Side-chain replacements in a nanobody against an archaeal response regulator

The target was a two-component system response regulator from a Thermoplasmatota archaeon, possibly just one domain of it.

Target sequence: MKKIIAVDDELDLLFTIKKVIEYSNDDYKVTTIDSGKKLFQQLKKETPDLILLDIMMPVENGWEIHKKIKSTPEWSRIPIIFISSVVDDTSKRTAREMGDDYLEKPFTFDDLNTKIKNVLNKIK

Starting nanobody, numbered sequentially rather than by an antibody scheme: EVQLVESGGGLVQAGGSLGLSCSASGLTFRNYIMGWYRQAPGKQREFVARIYVGVLTEYADTVKGRFTISRDNAKNTVYLQMNSLKPEDTAVYYCSSKLLGGTPYWGQGTLVTVSS

In silico complex, binder last:
């Protein structure tokens, strides 16, 4: 069972991501979270195999959340795929420097699935 | 250019059935989430049914058990089979298509009138 956390403030997108991932792979379980605060509460309870992290969120954006995760030793190895409407070269470079990936909105399920498989296969 | 064209609307008596279809062009159909929405006079457009990539479907509570959405990827077509129709199902029915995290495309709509 691979455990995935999806973090985005768009509830419709979160639930769609959960549905399509879990439908396509019985081994994947998605927990949907709509804020940084709830994400950190969940991380204290259980470490996921992957975080899908929206960048543009109110209160605490995805870059701030990413920085906190990577600076915390027990969480710093969790792979992250950023999800964003805008992914400039600087953002791409920052993600790569920390061993993470990105996915630009809008995307297909095939795009999402390929990114997830690539990251989870590297964890072995 | 993406185009969605609905057909199959018409007048039907309460308790009857009607099948809608929506032909899509200008997109890689199998990659899109397809849906049906409806708008009754004086009301906001509301969700009816959605079919994701594959066979996963969703329905509004008001149509569960009566309506069935399906798709044929070879024909670039999504369908809505409507059974046990009620006067409150009277609306213009719109086809939609979208990618994840994207803005939907809309068809022009097809009118369904259910008489008592």

All structures and effects on binding here are a model's predictions, plausible but never measured.

The first candidate was E58D/G101H. The binder's E58, in CDR2, formed a salt bridge with target K19, while G101, in CDR3, grazed target L13, K105 and P106. For binding to the target, the pair was predicted to be very harmful. No reliable pose emerged. Aspartate may have been too short to reach the lysine, or histidine too bulky for the glycine's place. The starting design remained the template, the best design so far and the basis for further replacements.

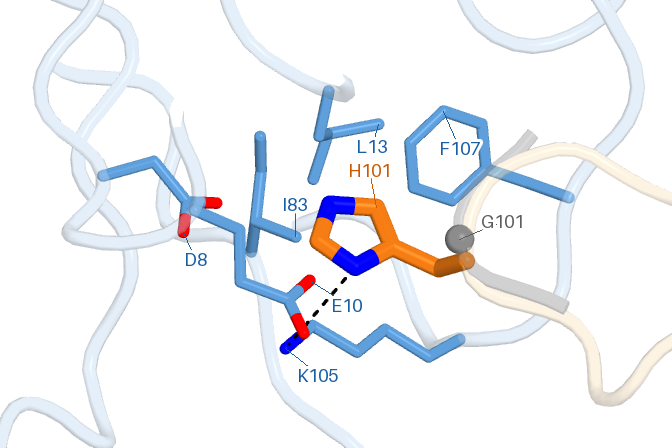
G101H near target L13, K105 and F107, with the old side chain gray, the new one orange and target residues blue. Throughout, dashed lines are the polar contacts of just the one model drawn; the discussion ignores those that don't recur across predictions.

Consider Y52F/L100W. In CDR2, Y52 lay against T16, K19 and V20 of a target helix. In CDR3, L100 touched target L13, T16 and F107 through F109, and its backbone hydrogen-bonded to that of F107. This candidate improved predicted binding and became the template. F52 kept the tyrosine's contacts. W100 kept the backbone bond and gave up target T108, but reached I17, V20 and L112. Binder R50 and E58 gained contact with target F15, although E58 lost its salt bridge. Broader hydrophobic burial may have helped, but neither replacement was tested alone.

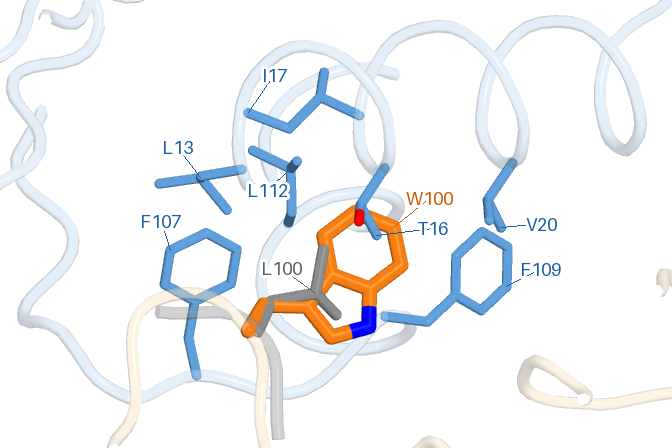
L100W among target L13, I17, V20, F107, F109 and L112.

L99V/W100L changed two CDR3 neighbors: L99, which rested on target P106, and the tryptophan in the hydrophobic patch. The result was likely a far poorer binder than the template, and it could not be placed with confidence. Leucine had served at position 100 in the starting design, so suspicion fell on the shorter, beta-branched valine, or on the combination.

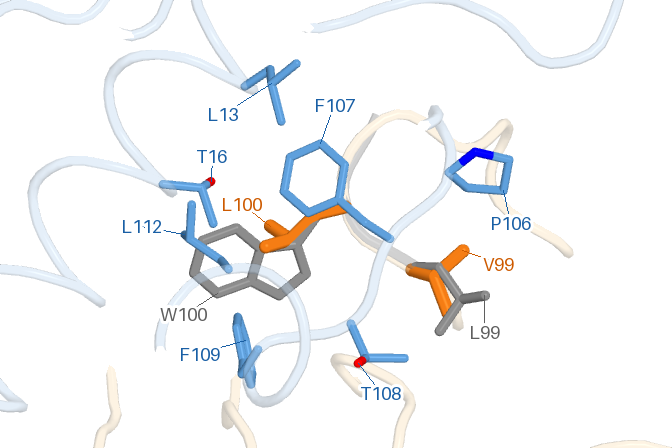
L99V/W100L beside target L13, P106, F107 and F109.

R50N/T57I altered CDR2, where R50 paired with target D12 and lay against F15, and T57 only brushed target K19. The computed effect on binding was severely harmful, with no dependable pose. Asparagine lacks arginine's charge and reach, which could have mattered, though the isoleucine might also have contributed.

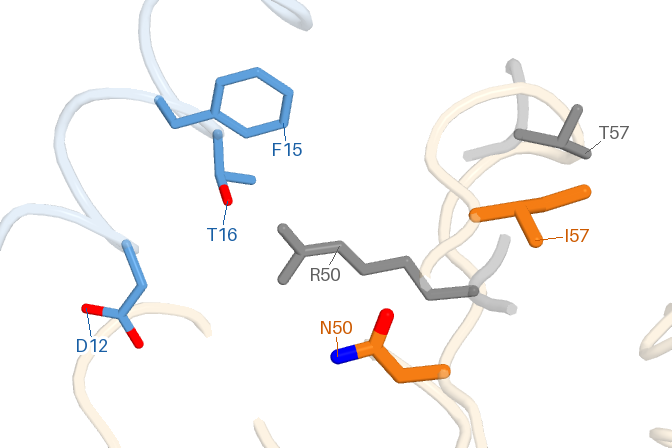
R50N/T57I with target D12, F15 and T16.

R50G/G101Y removed the same arginine's side chain and put a ring on G101, which lightly touched target E10, L13, K105 and P106. Predicted binding worsened sharply, and the model found no convincing arrangement. Both candidates with a ring at binder position 101 had now fared badly, suggesting little room there, although each carried another change.

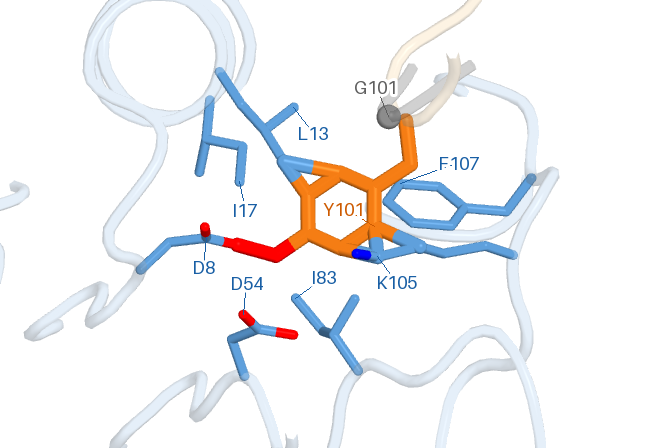
G101Y near target L13, I17, I83, K105 and F107.

Next came V53I/L56E in CDR2. V53 touched target F109, and L56 covered target K19, V20 and Y23. This was likely a much weaker binder than the template, and its pose was uncertain. Glutamate might seem a good partner for the lysine, but it would also put a charge against valine and an aromatic ring, where leucine was probably the better fit.

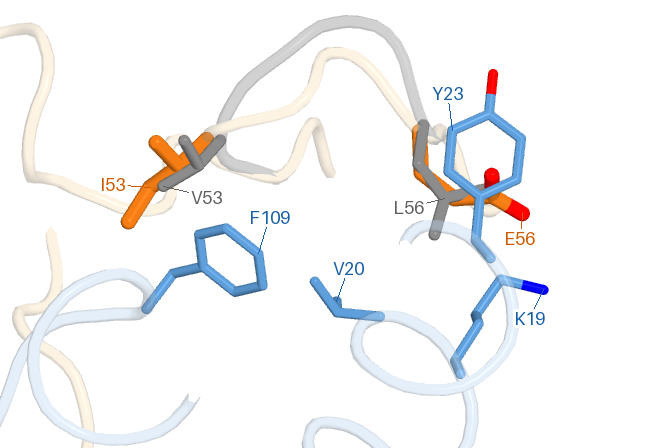
V53I/L56E laid onto the template's pose, with target K19, V20, Y23 and F109.

V53L/K98R made two conservative changes, at the valine touching target F109 and at the CDR3 lysine paired with target D12. For binding, they were predicted to be highly detrimental. L53 added a contact with target V20, and binder E58 regained its salt bridge, but R98 found no steady partner. Binder R50 also left target F15, and W100 left L112. Small changes in shape may have shifted how the whole binder sat.

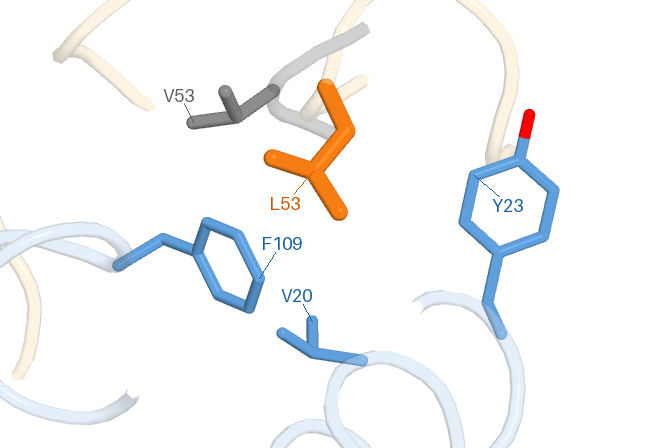
V53L beside target V20, Y23 and F109.

Consider E58I/L99Y, which replaced the glutamate lying on target F15 and the leucine on target P106. Modelled binding deteriorated greatly, and no trustworthy pose remained. Both new side chains could in principle pack against those rings, so their shapes may have been at fault, but there were no contacts to confirm this.

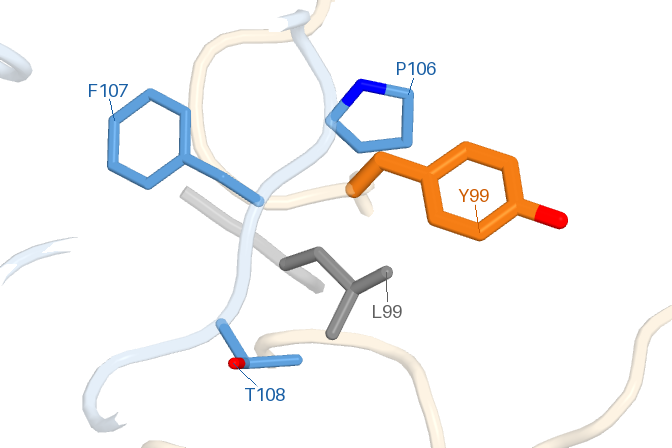
L99Y near target P106, F107 and T108.

L99K/W100I again changed the leucine on target P106, along with the tryptophan spanning the patch from target L13 to L112. It was likely a poorer binder than the template. K99 lay along target P106, F107 and T108. I100 retained the backbone bond but touched only target T16, F107 and F109, while binder F52 and L56 lost target V20. A charge at position 99 on a largely nonpolar surface, or the thinner packing in this combination, could have been responsible.

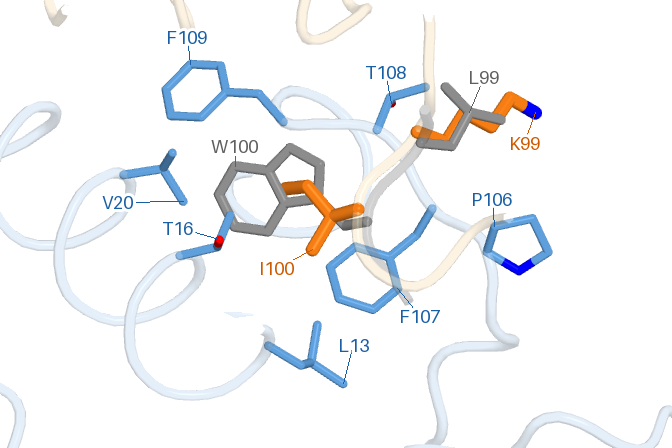
L99K/W100I with target L13, T16, V20 and P106 through F109.

R30T/L99Y combined a change in CDR1, where R30 had no steady target contact, with tyrosine in place of the leucine on target P106. The predicted effect on binding was very harmful, and the binder had no well-defined placement. Tyrosine at position 99 had now accompanied two large setbacks, hinting that it was too bulky beside the target's loop.

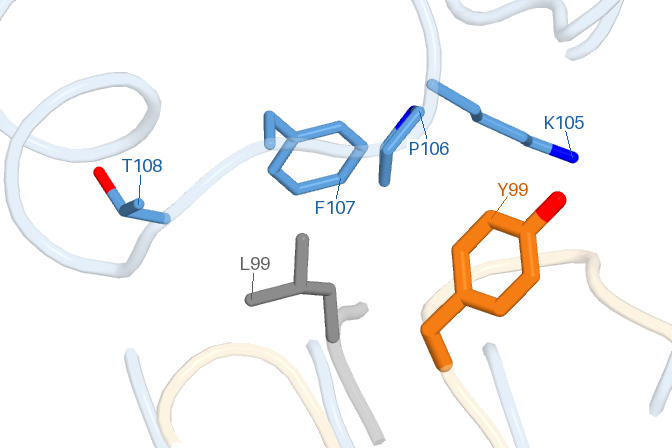
L99Y alongside target K105 through T108.

V55F/G102V enlarged two residues at the rim: V55 in CDR2 skimmed target Y23, and G102 in CDR3 skimmed target P106. Computed binding fell steeply, leaving no credible pose. Light contact need not mean spare room, and the glycine may have allowed a backbone shape that valine resists.

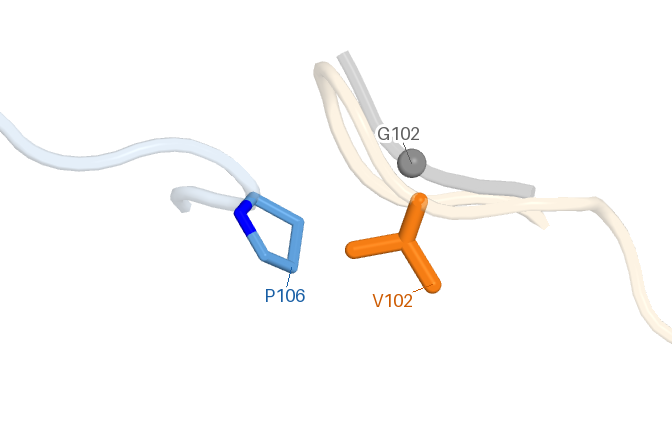
G102V laid onto the template's pose, next to target P106.

V55T/W100I replaced the same valine near target Y23 and the tryptophan covering the hydrophobic patch. This was likely a better binder, and it became the template. The backbone of T55 hydrogen-bonded to target Y23. I100 kept its backbone bond to target F107 but packed only against T16 and F107, and binder K98 lost its salt bridge to target D12. The new hydrogen bond may have helped, but the contacts did not fully explain the gain. W100I had now appeared in both a setback and an improvement, so its partner replacement evidently mattered.

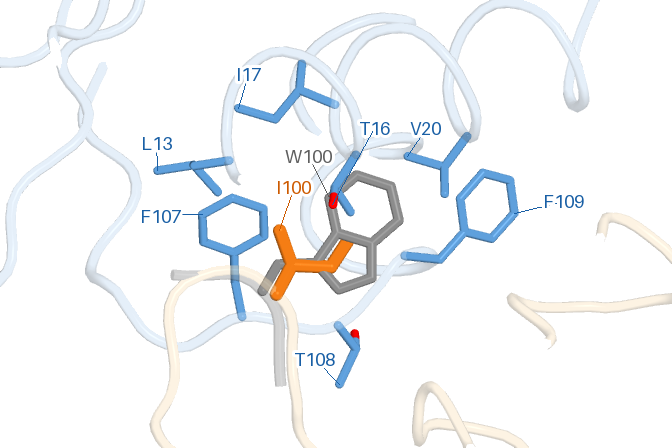
W100I among target L13, T16, V20, F107 and F109.

N31I/R50Y changed the CDR1 asparagine resting on target T108 and the arginine paired with target D12. For binding to the target, this was predicted to be harmful. I31 still touched T108, but Y50 made no lasting contact. Binder R30 lost a salt bridge it had acquired with target D110, while E58 recovered its own with target K19. Isoleucine cannot form side-chain hydrogen bonds, and it may have suited this polar edge poorly.

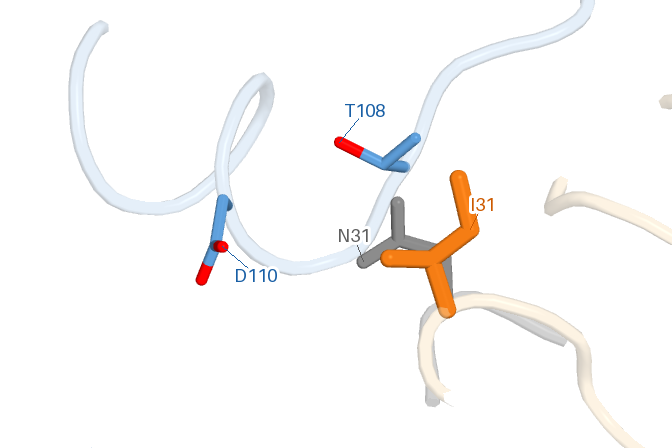
N31I near target T108 and D110.

Consider L99Y/G102L, at the two CDR3 residues bordering target P106, the leucine closely and the glycine lightly. Expected binding became far worse, with no secure pose. This fit the earlier hints that bulk at either position crowded the target's loop, without separating the two effects.

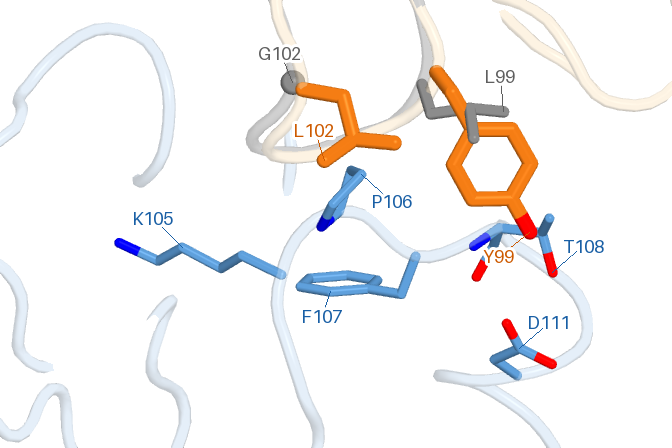
L99Y/G102L laid onto the template's pose, with target K105 through T108 and D111.

N31S/V53P replaced the asparagine on target T108 and the valine that now touched both target Y23 and F109. The candidate was likely a far poorer binder than the template. S31 stayed against T108, but P53 had no stable target contact, and binder E58 traded packing on target F15 for the salt bridge with K19. Proline may have bent CDR2 away from the two aromatic rings, and serine offered less reach than asparagine.

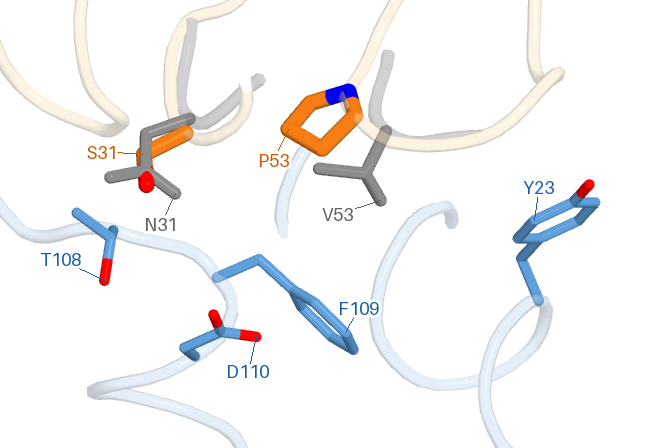
N31S/V53P with target Y23, T108, F109 and D110.

F29V/Y32V shrank two CDR1 aromatics, neither of which touched the target consistently. For binding, the pair was predicted to be beneficial, and it became the template. V29 stayed clear of the target, and V32 only grazed target T108 and F109. Binder N31, however, gained hydrogen bonds to target T108 and to the backbone of F109, using both its side chain and its backbone. The smaller residues probably let CDR1 settle more closely. That seemed to outweigh losing the salt bridge from binder R50 to target D12, and the contacts of binder F52 with target V20 and binder L56 with target Y23.

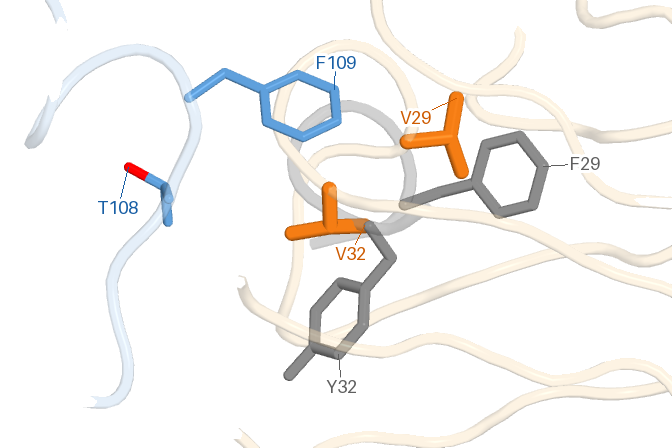
F29V/Y32V near target T108 and F109.

The best design overall carried F29V/Y32V/Y52F/V55T/L100I. It had a confidently modelled interface and was predicted to bind far better than the starting nanobody.

Final sequence: EVQLVESGGGLVQAGGSLGLSCSASGLTVRNVIMGWYRQAPGKQREFVARIFVGTLTEYADTVKGRFTISRDNAKNTVYLQMNSLKPEDTAVYYCSSKLIGGTPYWGQGTLVTVSS

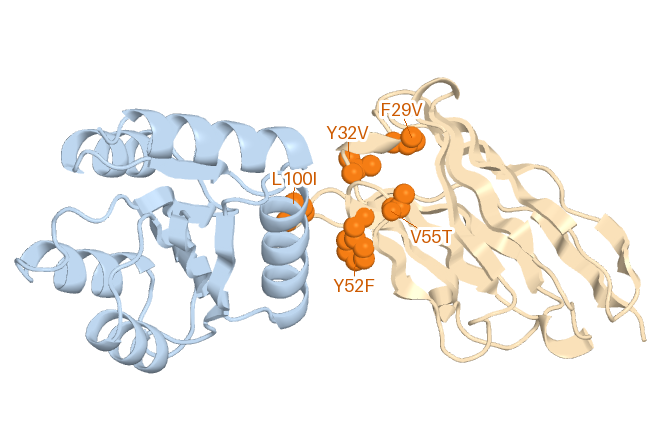
The final complex, with the target pale blue, the binder pale orange and side chains that differ from the start shown as orange spheres.

For this target, the predictions favored hydrophobic packing edged by hydrogen bonds. Binder position 100 needed a nonpolar side chain against target L13, T16, F107 and F109, with its backbone bonded to F107. Isoleucine sufficed there, so the largest residue was not required. Leucine was preferred at binder position 99, along target P106 through T108. Binder I33 covered target T16 and F109, V53 met target V20, Y23 and F109, and L56 lay on target K19. At the polar edge, the predictions favored asparagine at binder position 31, hydrogen-bonding to target T108, F109 and D110, with small residues at binder positions 29 and 32 and R30 pairing with target D110.

The predictions argued against bulk at binder glycines 101 and 102, tyrosine at 99, acid at 56, and replacing V53 or R50, although all these changes were tried only in pairs. They also gave little reason to chase salt bridges to target D12 or K19, since each improvement gave one up.